The nanobody studied here covers a mixed surface on a bacterial protein annotated as DNA polymerase subunit beta, of which the sequence may be one domain. Greasy helical side chains lie beside strands and loops bearing polar and charged groups. All structures and outcomes below are computed, and none comes from an assay.

Target sequence: MRAYIWDIPIPQQRVRDFCQRWKIAELSLFGSVLREDFGPDSDVDVLVTFSNDAQWSLYEWVEMIAELREIFGRDVDLLSRQSLRNPFRRHEILKTRETLYAA

Starting nanobody: QVQLVESGGGLVQAGGSLRLSCAASGYPFDDVDQGWFRQAPGKEREGVAAMEWERPQPLYADSVKGRFTISRDKGKNTVYLQMDSLKPEDTATYYCAALSDGGSWPFKLQWGQGTQVTVSS

Residues are numbered sequentially along each chain, without an antibody numbering scheme. At the start, the binder's framework residues F37 and W111 and CDR3 residues L99 and L109 lie against a helical patch formed by target L58, Y59, W61, V62 and I65. Binder E54 and K108 form salt bridges with target R85 and D43. Each round makes substitutions in the baseline, the best design so far.

## Round 1: L59→I and L109→F

Against the target, the form with L59→I and L109→F is predicted to perform worse than the baseline. Binder L59, in CDR2, only grazes target S57 and Y59, while L109 rests against target V62 and I65. The variant has no reliable pose, so its contacts are unknown. Phenylalanine keeps the hydrophobic character, but its flat ring may fit this site less well than leucine.

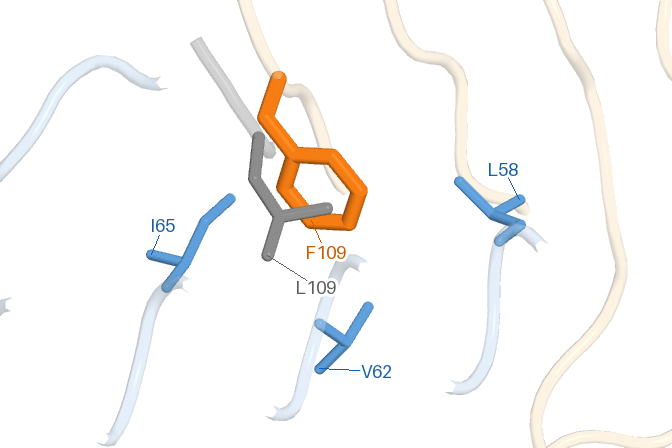
L109→F beside target L58, V62 and I65, with the old side chain gray, the new one orange and target residues blue. The close-ups each come from a single predicted structure, whose polar contacts are dashed; only those that persist from model to model count as bonds in the text.

## Round 2: L59→I and L109→I

Pairing L59→I with L109→I makes the binder bind worse in the model. Again it cannot be placed with confidence. Isoleucine matches leucine in size but branches nearer the backbone, which could spoil the fit against target V62 and I65. However, both rounds so far share L59→I, which might explain them equally well.

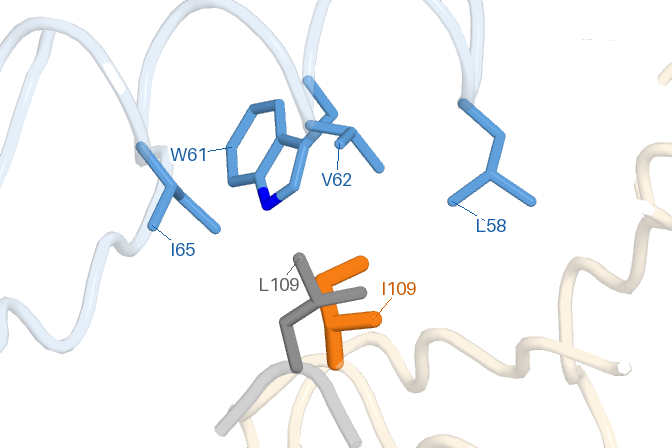
L109→I with target L58, W61, V62 and I65.

## Round 3: A50→F and D101→S

Computationally, the binder carrying A50→F and D101→S binds unfavorably compared with the baseline. Binder A50, in CDR2, sits against target L58, and the backbone of D101, in CDR3, hydrogen-bonds to target S83. No dependable pose emerges. A phenyl ring may overfill the space a methyl group occupies, though the lost aspartate could also matter.

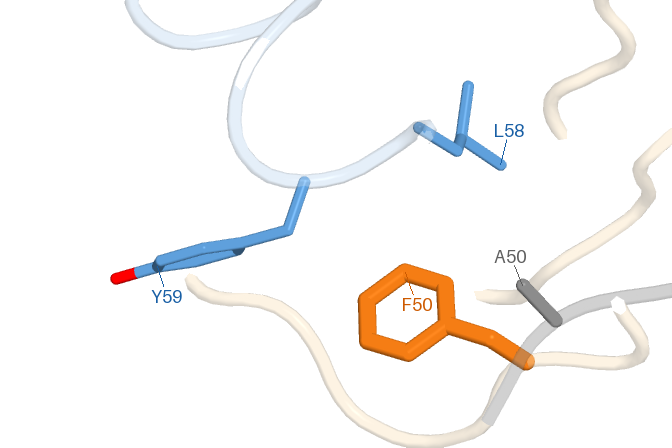
A50→F next to target L58 and Y59.

## Round 4: G35→S and E54→D

The pair G35→S and E54→D is flagged as probably looser than the baseline in the prediction. Binder G35, in CDR1, brushes target L58, and E54, in CDR2, pairs with target R85. The variant's placement is uncertain. Serine may crowd L58, and the shorter aspartate keeps the charge but may not reach the arginine.

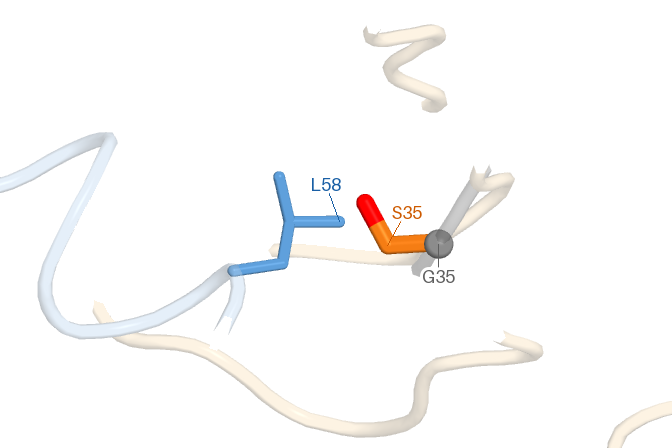
G35→S near target L58.

## Round 5: Q34→N and L99→N

Computed for Q34→N with L99→N: tighter binding to the target. Binder position 34, in CDR1, just skims target L58 before and after. At 99, leucine's packing against target L58 and W61 gives way to a hydrogen bond from asparagine to W61. Tryptophan has a ring NH, so a polar partner can suit this otherwise greasy spot.

Elsewhere, binder R55 gains a hydrogen bond to the backbone of target W56, and D101 gains one to target S83. These bonds plausibly help, though neither substitution is tested alone. Both enter the baseline.

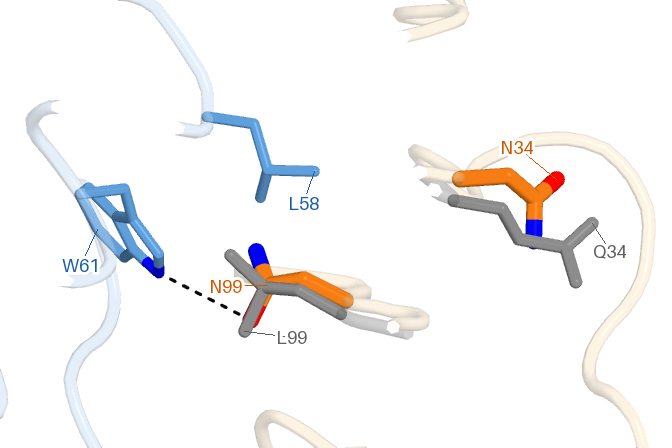
L99→N and Q34→N with target L58 and W61.

## Round 6: W53→I and R55→G

The binder bearing W53→I and R55→G is predicted to underperform the baseline by a wide margin. In CDR2, W53 makes only glancing contact with target R85, while R55 bonds to the backbone of target W56. The model finds no convincing pose. Glycine removes arginine's hydrogen-bond donors and makes the loop more flexible, and either could be costly.

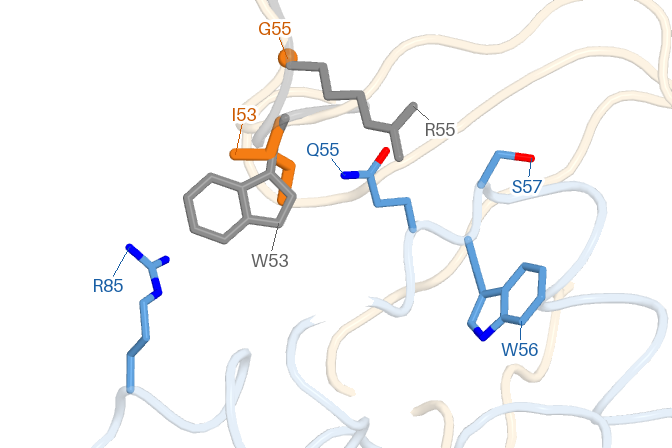
R55→G and W53→I laid onto the earlier design's pose, with target Q55, W56, S57 and R85.

## Round 7: N99→G and D101→Y

Against the target, the form with N99→G and D101→Y is expected to perform worse than the baseline. Both CDR3 side chains make hydrogen bonds in the baseline, N99 to target W61 and D101 to target S83. The variant yields no trustworthy pose. Glycine cannot replace the amide, and tyrosine is much bulkier than aspartate, but this round cannot separate the two effects.

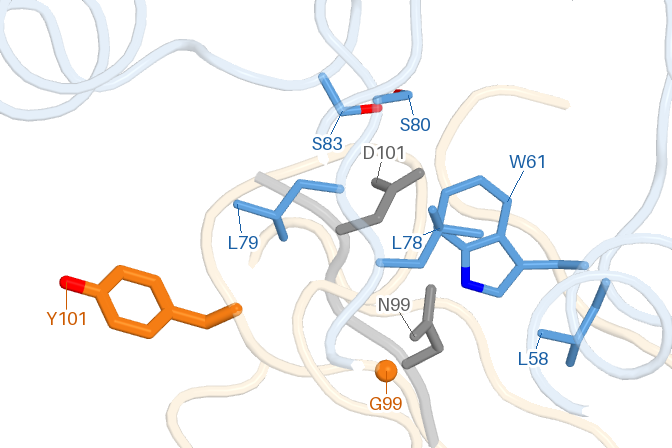
D101→Y and N99→G laid onto the earlier design's pose, with target L58, W61, S80 and S83.

## Round 8: E52→I and S104→G

Together, E52→I and S104→G make predicted binding far worse. Binder E52, in CDR2, lies against target S57 and hydrogen-bonds to the backbone of target L58, whereas S104, in CDR3, has no lasting contact. The new pose is unresolved. Isoleucine cannot accept a hydrogen bond, so burying that backbone without a partner is a likely cost, although a floppier CDR3 may contribute.

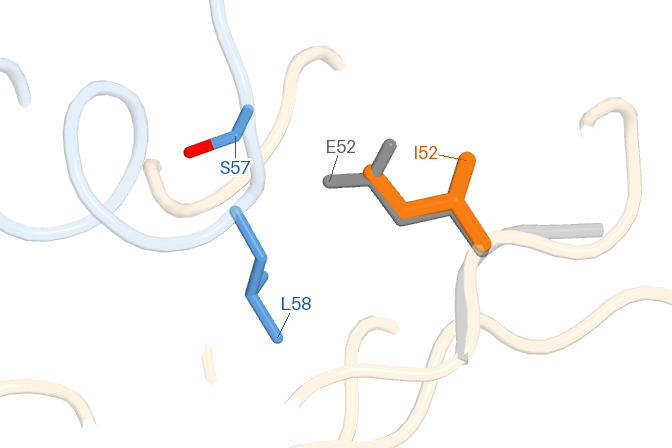
E52→I laid onto the earlier design's pose, with target S57 and L58.

## Round 9: A50→S and W105→L

Computationally, the binder carrying A50→S and W105→L binds favorably compared with the baseline. Binder S50 keeps alanine's packing against target L58 and Y59, and its backbone now hydrogen-bonds to Y59. Binder E52 also settles against L58. Serine seems small enough to permit this close approach. Position 105, in CDR3, makes no consistent contact either way, so the contacts do not explain any part it plays. Both substitutions are carried forward.

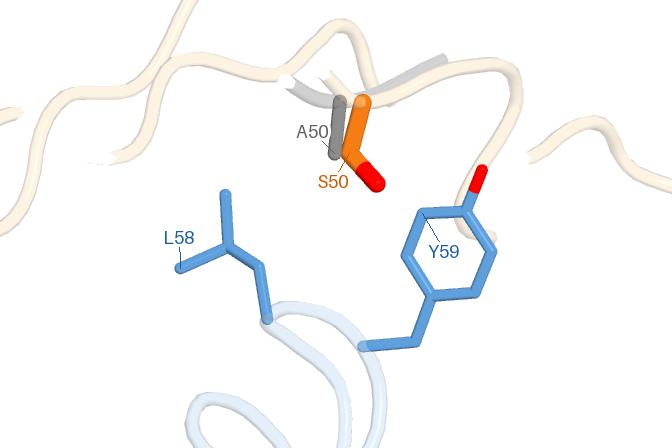
A50→S beside target L58 and Y59.

## Round 10: G35→L and G102→L

The pair G35→L and G102→L is flagged as probably far looser than the baseline in the model. Binder G35 lies just within reach of target L58, and G102, in CDR3, of target S83 and R85. No credible pose results. Light contact need not mean spare room: these glycines may allow a close approach, or backbone shapes, that leucine hinders.

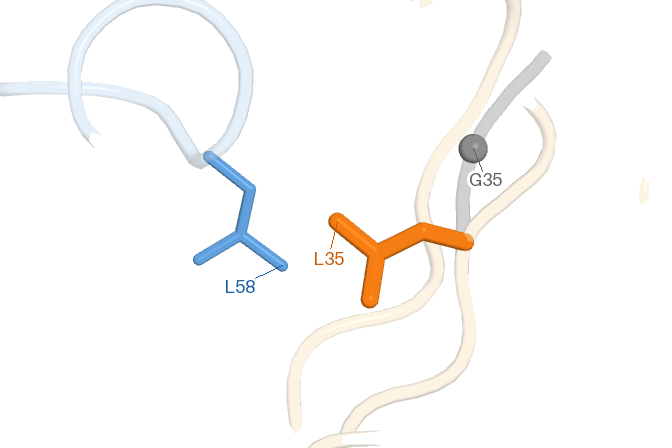
G35→L near target L58.

## Round 11: R55→W and G102→F

Computed for R55→W with G102→F: much weaker binding to the target. The variant cannot be positioned reliably. Tryptophan is rigid and may be unable to reproduce binder R55's bond to the backbone of target W56. Phenylalanine again puts bulk at 102, beside target S83 and R85.

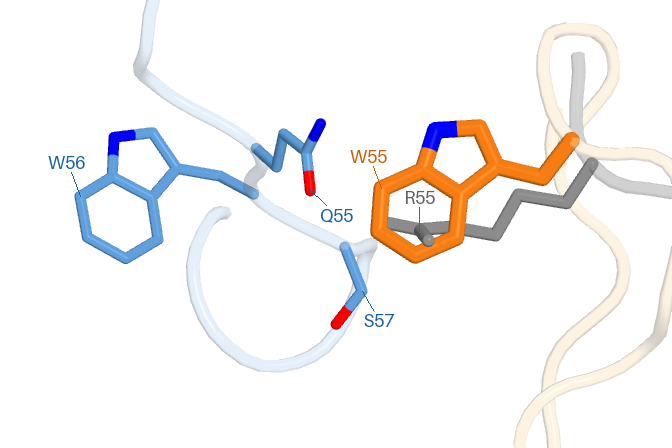
R55→W with target Q55, W56 and S57.

## Round 12: W53→T and G102→S

The binder bearing W53→T and G102→S is predicted to perform like the baseline. Binder W53 by now leans on target R85, a contact threonine gives up, while S102 meets target S83 more fully than glycine does. Binder N99 and P106 lose their packing against target W61 and R89, respectively. Gains and losses may cancel. Evidently the model can do without tryptophan at 53 and tolerate a small polar residue at 102. The baseline stays.

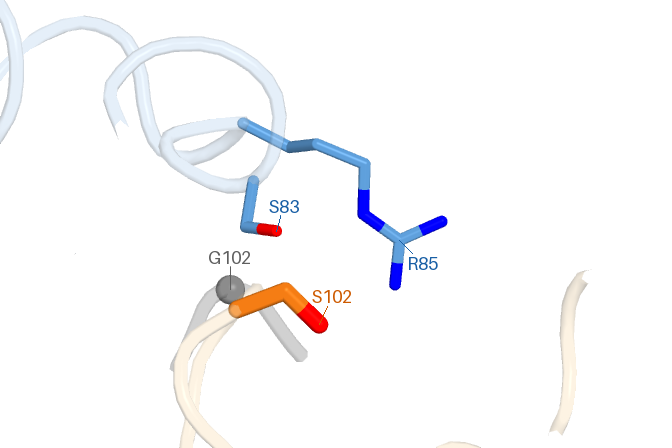
G102→S with target S83 and R85.

## Round 13: R55→S and N99→L

Against the target, the form with R55→S and N99→L performs far worse than the baseline in the prediction, and its pose is undetermined. Restoring leucine removes the amide with which binder N99 bonds to target W61, and serine is probably too short to reach the backbone of target W56 as R55 does. Both bonds appeared in round 5, so this result fits the idea that they help.

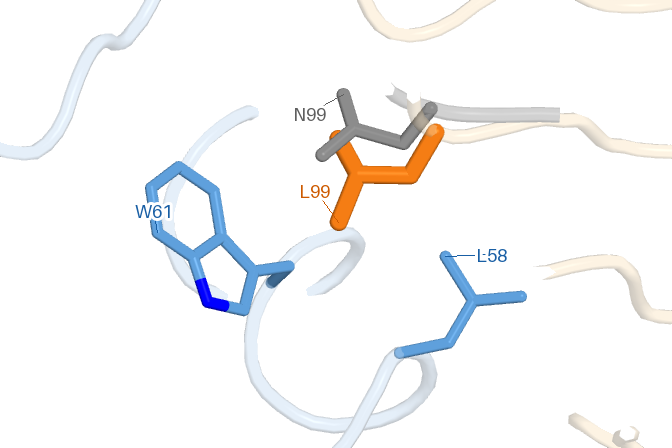
N99→L beside target L58 and W61.

## Round 14: S50→Q and G102→A

Combining S50→Q with G102→A makes modelled binding far worse. Binder S50 is tucked against target L58 and Y59, and G102 grazes target S83 and R85. The variant has no well-defined pose. Since serine is tolerated at 102, alanine's size is an unlikely cause. Crowding by glutamine at 50 seems more plausible and agrees with the phenylalanine result there.

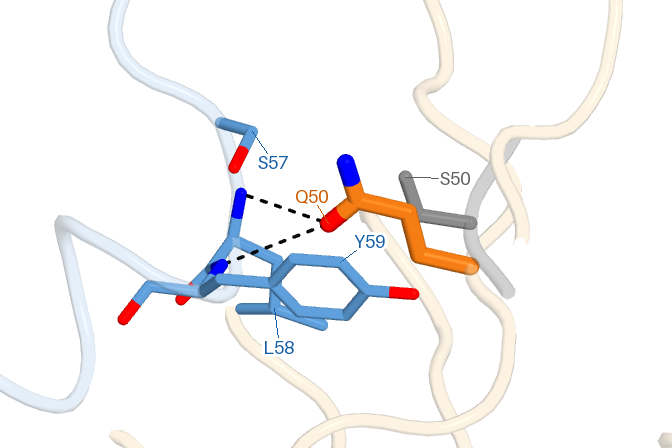
S50→Q with target S57, L58 and Y59.

## Round 15: G35→N and L109→I

Computationally, the binder carrying G35→N and L109→I binds very unfavorably compared with the baseline, with no secure placement. Asparagine adds bulk near target L58, and isoleucine reshapes the side chain facing target V62 and I65. Every replacement tried at either binder position accompanies a predicted loss, which suggests tight shape requirements, though each comes with a second substitution.

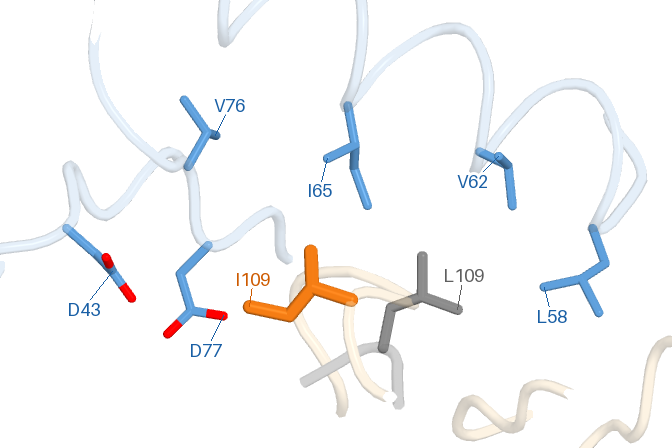
L109→I laid onto the earlier design's pose, with target L58, V62, I65 and D77.

## Round 16: D101→Y and F107→P

The pair D101→Y and F107→P is flagged as probably far tighter than the baseline in the prediction. In the baseline, binder D101 lies against target L79 and S83 and hydrogen-bonds with S80 and R89. Tyrosine instead packs against target L58 and W61, and its backbone bonds to that of target S80. Binder G102 now makes the backbone bond to R89. In CDR3, F107 has no persistent contact, while P107 lightly touches target L79 and R89.

Binder S50 and E52 lose their packing on L58, and N99 loses its bond to W61. The aromatic ring probably more than compensates by covering both hydrophobic side chains, and proline may stiffen the loop. D101→Y also appears in the weaker variant of round 7, with N99→G and an earlier baseline, so its benefit may depend on context. Both substitutions are kept.

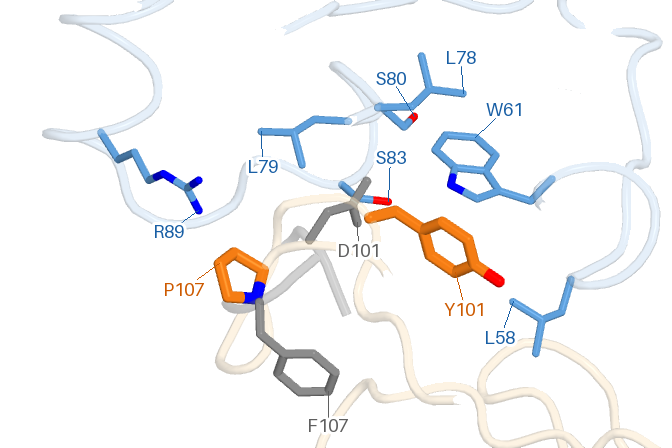
D101→Y and F107→P with target L58, W61, L79, S80, S83 and R89.

## The resulting design

The round 16 design is the best overall. It carries Q34→N, A50→S, L99→N, D101→Y, W105→L and F107→P, has a confidently modelled interface, and is predicted to bind far better than the start.

Final nanobody: QVQLVESGGGLVQAGGSLRLSCAASGYPFDDVDNGWFRQAPGKEREGVASMEWERPQPLYADSVKGRFTISRDKGKNTVYLQMDSLKPEDTATYYCAANSYGGSLPPKLQWGQGTQVTVSS

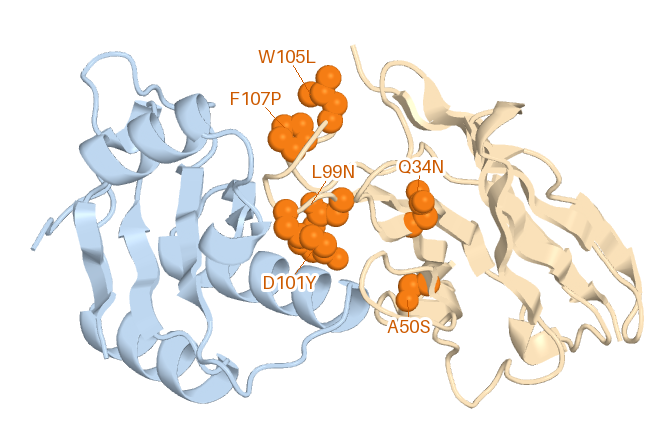
The whole final complex, with the target pale blue, the binder pale orange and side chains that differ from the start as orange spheres.

## What this target wants

The predictions favor hydrophobic cover for the target's helical patch: binder F37 on L58, Y59 and V62, Y101 on L58 and W61, L109 on V62 and I65, and W111 on V62. Around it, the binder backbone at 48, 49, 50 and 59 hydrogen-bonds to target Y59, and at 101, 102 and 103 to target S80, R89 and S83. Binder E52 supplies an acceptor for the backbone of target L58. Complementary charges complete the final interface, with binder D31 on target R85 and K108 on target D77.

The predictions also favor glycine at binder position 35, a small residue at 50, glycine or serine at 102, and proline at 107 alongside Y101. Asparagine at 99 and arginine at 55 look worth keeping, although their earlier hydrogen bonds are absent from the final interface. They disfavor bulk at 35, 50 and 102, a nonpolar residue at 52, and isoleucine or phenylalanine at 109. Because all substitutions come in pairs, each of these preferences remains an inference.